Q: The target is a DUF3574 domain-containing protein from Pseudomonadota: MAKLIAGRLGALLLSGCISGSEARLAAAGPCRVGAPMVETMLFLGMARPDGSVSRYEFQQFIAAEVAPRWKEGFTILEGEGLWLSEQRGVTEHESSRVPERFHDGGAEASAGVEAIRDAYIKTFEEDAMLRTDRTTCADF

The starting minibinder has 80 residues: MLTDFEFYHHLGENPVELDGEPGWIPSGNIQTEDLPGGRARIRAELINPRDETAIVDLFARVYDDDSIEVEVTEIRERFR

This is the structural model for those sequences.
């Protein structure tokens, strides 16, 4: 079981990404309203090794790193993550904040997203965080 | 004139003082109303280093060289 996770996940991810891309392309067909855009979400965890990211610290990060890169606008969603820790056998809970932006999907937009991710990891000593991109119809 | 996000960024880099207490930065909605002569009225939710919040009114002036001055004109609500 554990040995299949690394190899099977790698192979499944490749196959799944190809199949998932076709499904996303189908969902992103002709827009009834608006035009295709990329929706990017960053799932920023509030836990840190010796405590949590305070609301003030998070707002400092938004003002310093997010706002200047996402001048066209963005939304911050709030979320809670719960999962069973396989190593500790207990349910873990982590608050999260989810900056969300719609953009054209170009390389410059993606580089800006990655700069924000790198800055968050450095500022709060996070290991990694989830980024999701998907094409959807958006009208302003 | 500057967008709400540009004021958000400016206030984050230039924290305001409320009642002699420094370090207040945006934490929520910012609403701006443009006025003639490069001026604006701003209503903003701010937060301090102790995670206390306040709703304030500010007056802003944007100069020809894009420098920005802000002044708190009223503290409408303050929360602990």
């Amino acid at each position: 079981m554990a040995k299949l996770i690394a190899g099977r996940l790698g192979a499944l991810l490749l196959s799944g990404c190809i199949s998932g891309s076709e499904a996303r392309l189908a969902a992103a067909g002709p827009c009834r309203v608006g035009a295709p855009m990329v929706e990017t979400m960053l799932f920023l965890g509030m836990a840190r090794p010796d405590g949590s990211v305070s609301r003030y610290e998070f707002q400092q990060f938004i003002a310093a790193e997010v706002a200047p890169r996402w001048k066209e606008g963005f939304t911050i969603l709030e979320g809670e993550g719960l999962w069973l820790s396989e190593q500790r056998g207990v349910t873990e809970h982590e608050s999260s904040r989810v900056p969300e932006r719609f953009h054209d999907g170009g390389a410059e937009a993606s580089a800006g997203v990655e700069a924000i991710r790198d800055a968050y990891i450095k500022t709060f000593e996070e290991d990694a965080m989830l980024r999701t991109d998907r094409t959807t119809c958006a009208d302003f | 004139m500057l967008t709400d996000f540009e004021f958000y960024h400016h206030l984050g880099e230039n924290p305001v003082e409320l009642d002699g207490e420094p370090g207040w930065i945006p934490s929520g909605n910012i609403q701006t109303e443009d006025l003639p002569g490069g001026r604006a009225r701003i209503r903003a939710e701010l937060i301090n280093p102790r995670d206390e919040t306040a709703i304030v009114d500010l007056f802003a002036r944007v100069y020809d060289d894009d420098s920005i001055e802000v002044e708190v004109t009223e503290i409408r609500e303050r929360f602990r």

Where do they meet?

A: Mainly along a helical stretch of the target. Binder strand residues Ile25 and Ile47 lie against target Tyr56 and Gln59, while the binder's first helix reaches target Ala63, Pro68 and a nearby loop. All structures and binding effects here are computed predictions, not laboratory measurements.

Q: If we introduce I47M, should we expect the binder to improve?

A: No, expect no meaningful change. Methionine, also hydrophobic, covers target Arg55, Tyr56 and Gln59 as isoleucine does. The starting design remains the incumbent, the best so far.

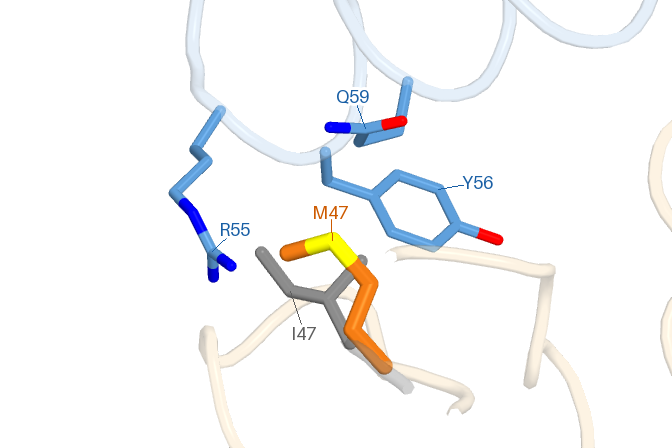
I47M beside target Arg55, Tyr56 and Gln59, with the old side chain gray, the new one orange and target residues blue. These views use one predicted model apiece and draw its polar contacts as dashes; the description keeps to bonds found in a majority of the models.

Q: With I75V, is binding tightened or loosened?

A: Neither, by the prediction. This binder strand position makes no lasting target contact with either side chain.

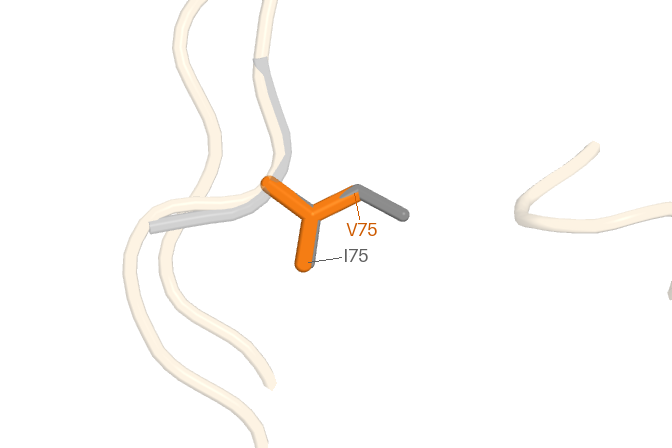
I75V, with the old binder overlaid on the new pose and no target residue close enough to draw.

Q: In which direction does I25V push binding?

A: Downward, in the model. Binder Ile25 rests against target Tyr56, Gln59 and Gln60, whereas the valine variant cannot be placed reliably. One carbon shorter, valine may fill that space less well.

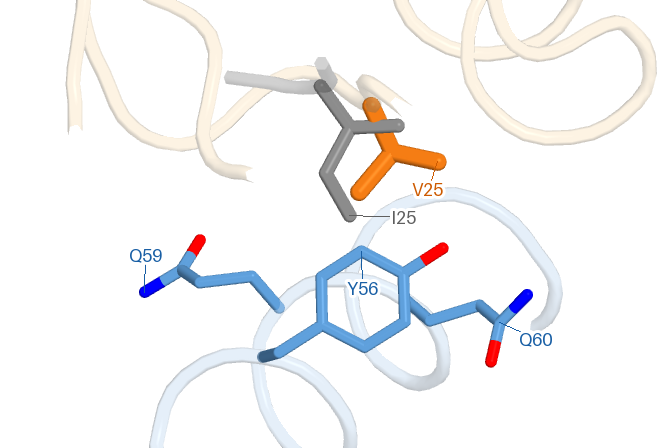
I25V beside target Tyr56, Gln59 and Gln60.

Q: Would dropping I25N from the panel mean missing a better binder?

A: No, predicted binding declines sharply, and no dependable bound arrangement emerges. A polar amide probably makes a poor substitute for hydrocarbon against the ring of target Tyr56.

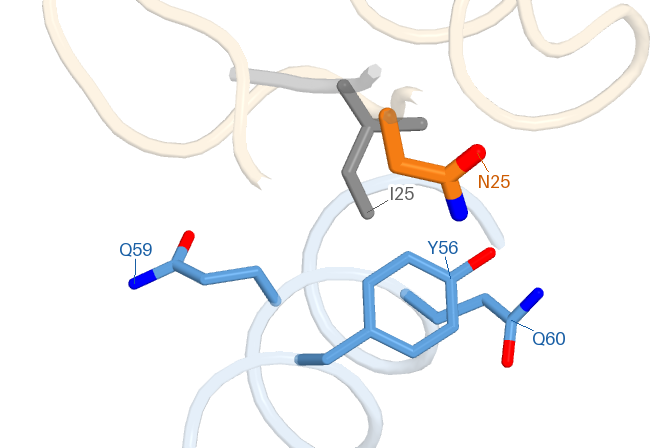
I25N beside target Tyr56, Gln59 and Gln60.

Q: Should we expect an improvement from I25S?

A: No, expect a large decline, again with uncertain placement. Serine is both small and polar. Together, these variants suggest that binder position 25 needs bulk as well as hydrophobicity.

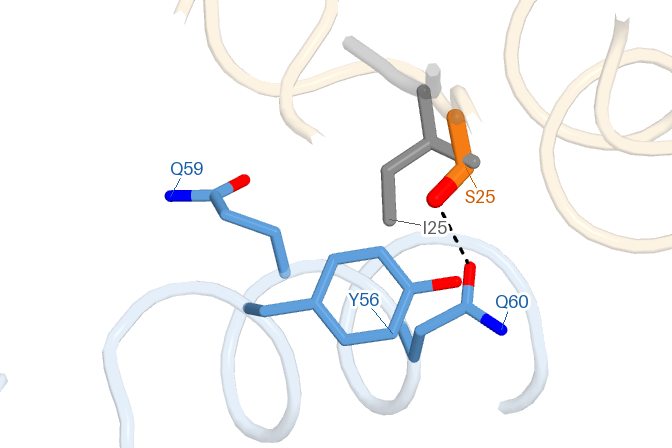
I25S beside target Tyr56, Gln59 and Gln60.

Q: Does N48K tighten or loosen binding?

A: It is predicted to loosen it. Binder Asn48 only grazes target Tyr56, and the lysine variant has no trustworthy pose, so contacts leave the loss unexplained.

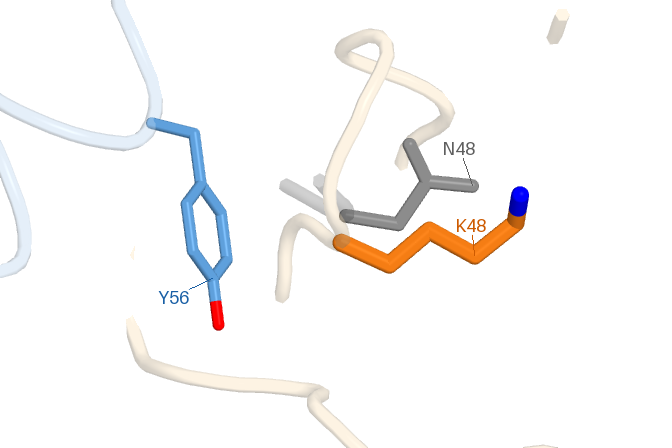
N48K beside target Tyr56.

Q: Which way does N48S push binding?

A: Nowhere; predicted binding stays put. Serine brushes target Tyr56 as asparagine does, so this strand position may accept a compact, neutral residue more readily than a long, charged one.

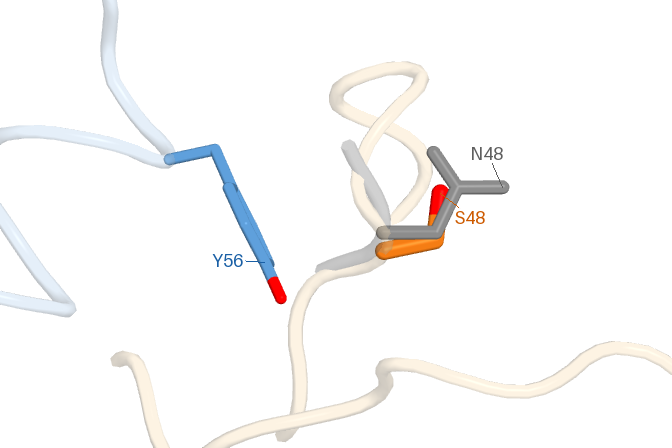
N48S beside target Tyr56.

Q: If I drop P26T, do I miss a better binder?

A: No, modelled binding falls steeply. Binder Pro26 scarcely meets target Gln59, yet with threonine the binder's placement becomes uncertain. Proline's ring restricts the backbone and may hold neighbouring binder Ile25 in position.

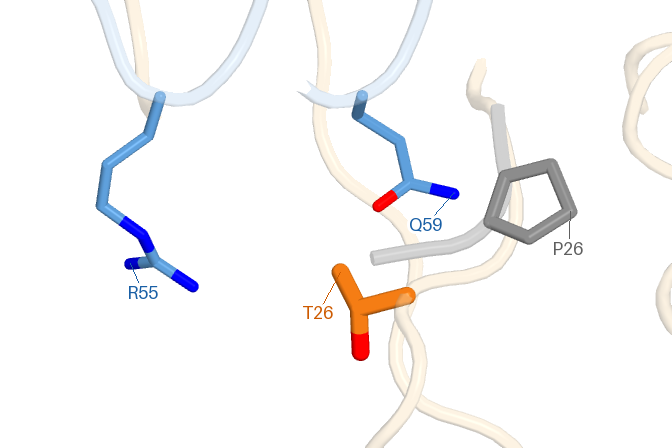
P26T beside target Arg55 and Gln59.

Q: If we introduce D51E, should the binder improve?

A: Yes, improvement is expected, and this variant becomes the incumbent. Binder Asp51, on a strand, hydrogen-bonds to the backbone of target Tyr56. Glutamate instead bonds to the backbone of target Arg55 and lies against that residue, probably helped by its extra methylene. Elsewhere, binder Glu6 gains a salt bridge with target Lys71, and binder His9 meets target Ala64.

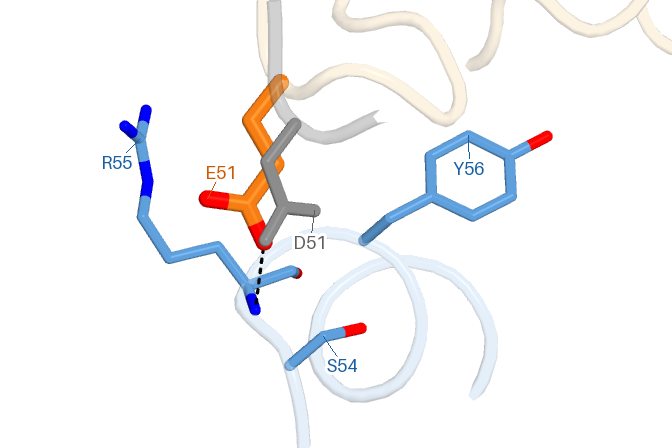
D51E beside target Ser54, Arg55 and Tyr56.

Q: With P26V added to that incumbent, is binding tightened or loosened?

A: Loosened, by the look of the prediction. Valine, like proline, hardly touches target Gln59, but binder Ile47 loses its contact with that residue and binder Glu6 loses its salt bridge. This again suggests a shaping role for proline.

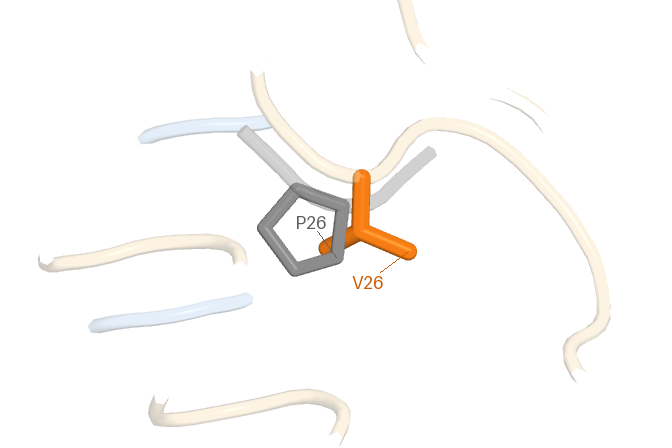
P26V, with no target residue close enough to draw.

Q: In which direction does I47D move binding?

A: Far downward, in the model, leaving no reliable pose. Binder Ile47 covers target Arg55, Tyr56 and Gln59. Despite the arginine's positive charge, burying a short carboxylate here probably costs both packing and favourable contact with water.

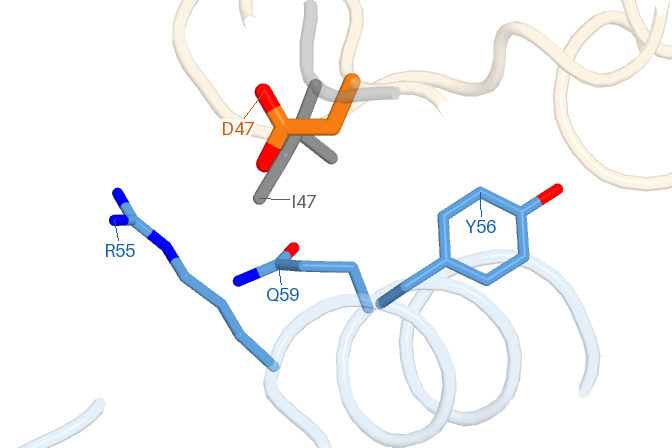
I47D beside target Arg55, Tyr56 and Gln59.

Q: Would dropping F5A mean missing a better binder?

A: Yes, keep it; it is predicted to bind better and joins D51E in the incumbent. In the binder's first helix, Phe5 lies against target Lys71, Gly73 and Phe74, of which alanine retains only Lys71. Binder His9 also loses target Ala64. However, binder Thr3 and Glu51 gain hydrogen bonds to the backbones of target Lys71 and Tyr56, respectively. Removing the bulky ring may let the binder settle more favourably.

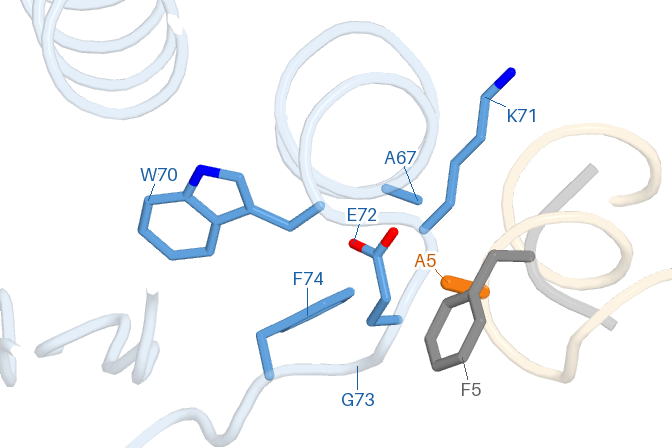
F5A beside target Ala67, Trp70, Lys71, Glu72, Gly73 and Phe74.

Q: Should we expect H9V to improve on that?

A: No, expect a decline. Binder His9 hydrogen-bonds to the backbone of target Ala63 and leans on Pro68. Valine touches target Ala67 and Pro68, but its side chain cannot form that bond. Binder Thr3 and Glu6 also lose contacts with target Lys71, and binder Tyr8 loses its bond to target Gln59, suggesting that the helix shifts.

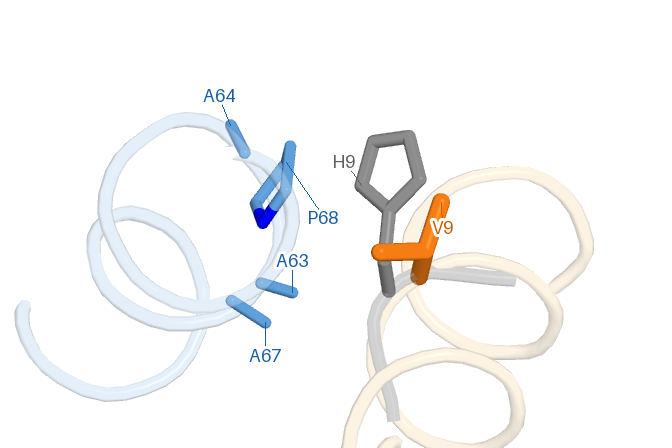
H9V beside target Ala63, Ala64, Ala67 and Pro68.

Q: Is binding tighter or looser with T32F?

A: Looser, as computed. Neither residue at this strand position holds onto the target. The same contacts of binder Thr3, Glu6 and Tyr8 disappear as with H9V, but why is unclear.

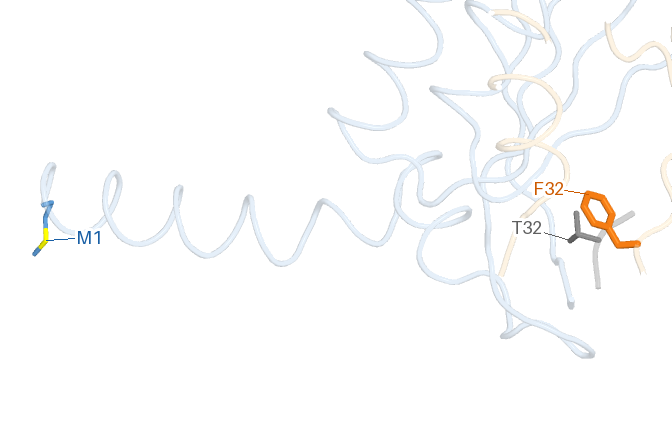
T32F with target Met1.

Q: Where does G12I push binding?

A: Steeply downward, the model predicts. Binder Gly12, in the first helix, just skims target Ala63, and the variant finds no convincing pose. A branched side chain may crowd a spot where glycine allows close approach.

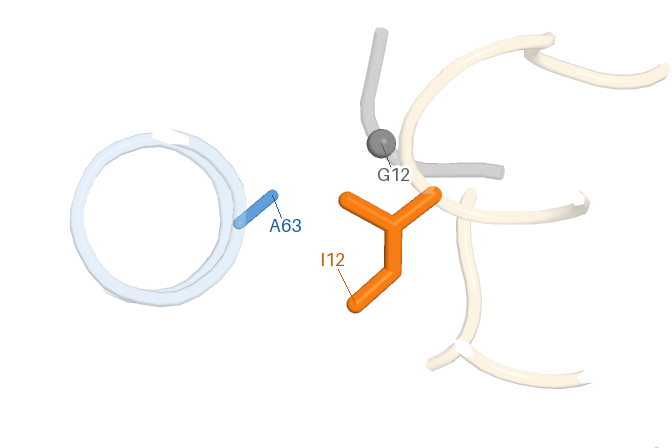
G12I beside target Ala63.

Q: If I leave out H9R, am I missing a better binder?

A: No, expected binding drops heavily. Arginine keeps contact with target Pro68 but loses the bond to Ala63, along with those same contacts of binder Thr3, Glu6 and Tyr8. Since arginine can also donate hydrogen bonds, histidine's size and geometry probably matter.

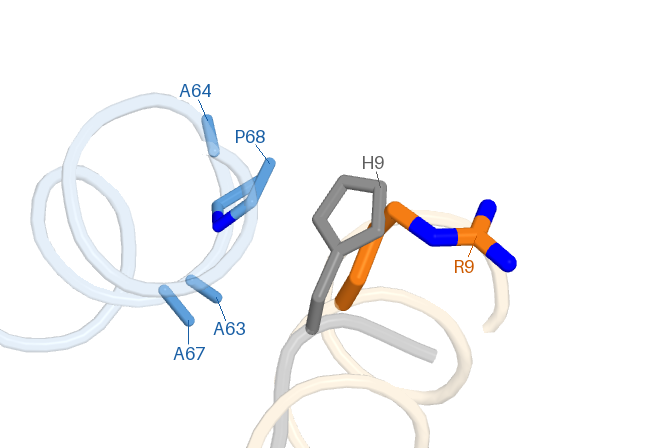
H9R beside target Ala63, Ala64, Ala67 and Pro68.

Q: If we introduce D4L, should we expect a gain?

A: No, expect a decline. Neither side chain steadily touches the target, yet binder Thr3 and Glu6 lose contacts with target Lys71, and binder Glu51 loses its bond to target Tyr56. Aspartate often stabilizes the beginning of a helix, and may do so here.

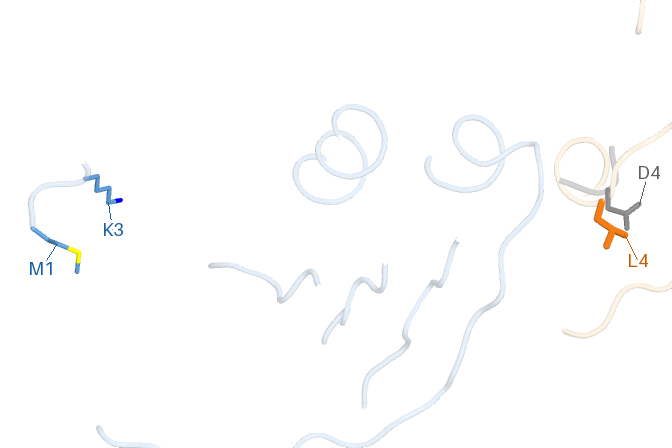
D4L with target Met1 and Lys3.

Q: With Y8F, is binding tightened or loosened?

A: Seemingly neither, in the model. The ring still lies against target Ile62, Ala63 and Ala67. Removing the hydroxyl costs the hydrogen bond to target Gln59, which therefore appears dispensable.

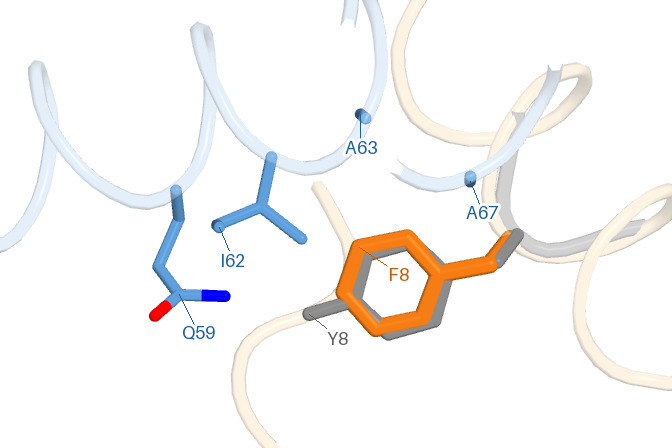
Y8F beside target Gln59, Ile62, Ala63 and Ala67.

Q: In which direction does Q31E push binding?

A: Predicted binding stays about level. The new negative charge sits on a binder strand, at a position without persistent target contact before or after.

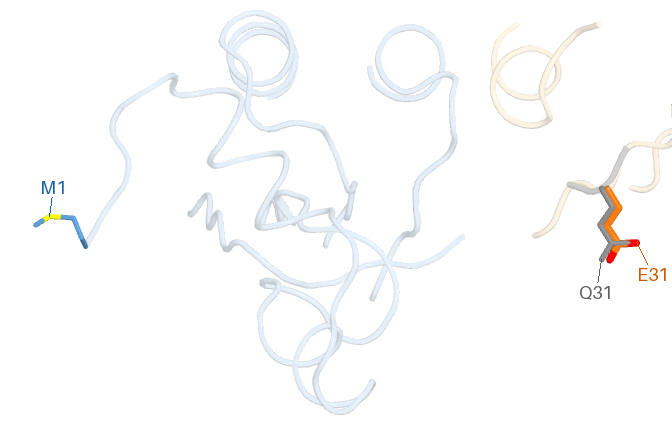
Q31E with target Met1.

Q: Which design comes out best overall?

A: The one carrying D51E and F5A, which has a confidently modelled interface and is predicted to bind far better than the start: MLTDAEFYHHLGENPVELDGEPGWIPSGNIQTEDLPGGRARIRAELINPREETAIVDLFARVYDDDSIEVEVTEIRERFR

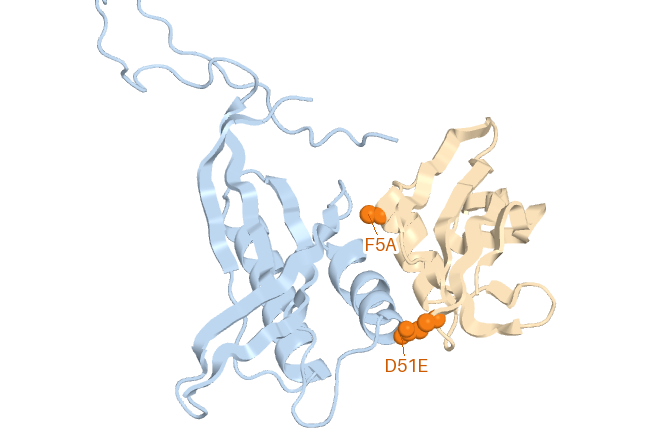
The final complex, with the target pale blue, the binder pale orange and the changed side chains, Ala5 and Glu51, as orange spheres.

Q: What does this target want from a binder?

A: The predictions favour sizeable hydrophobic side chains against target Tyr56 and Gln59: isoleucine at binder position 25, and isoleucine or methionine at 47. At binder position 51, they prefer glutamate to aspartate, bonding to the target backbone at Arg55 and Tyr56.

Along the binder's first helix, they favour a small alanine at 5, an aromatic ring at 8 with or without its hydroxyl, and histidine at 9 to reach the backbone of target Ala63. Binder Thr3 and Glu6 engage target Lys71, though no variant tests them directly.

They disfavour a smaller or polar residue at binder position 25, aspartate at 47, lysine at 48, valine or arginine at 9, and bulk at 12. They also favour keeping binder Pro26, Asp4 and Thr32, since a residue with little or no target contact may still support those that carry the interface.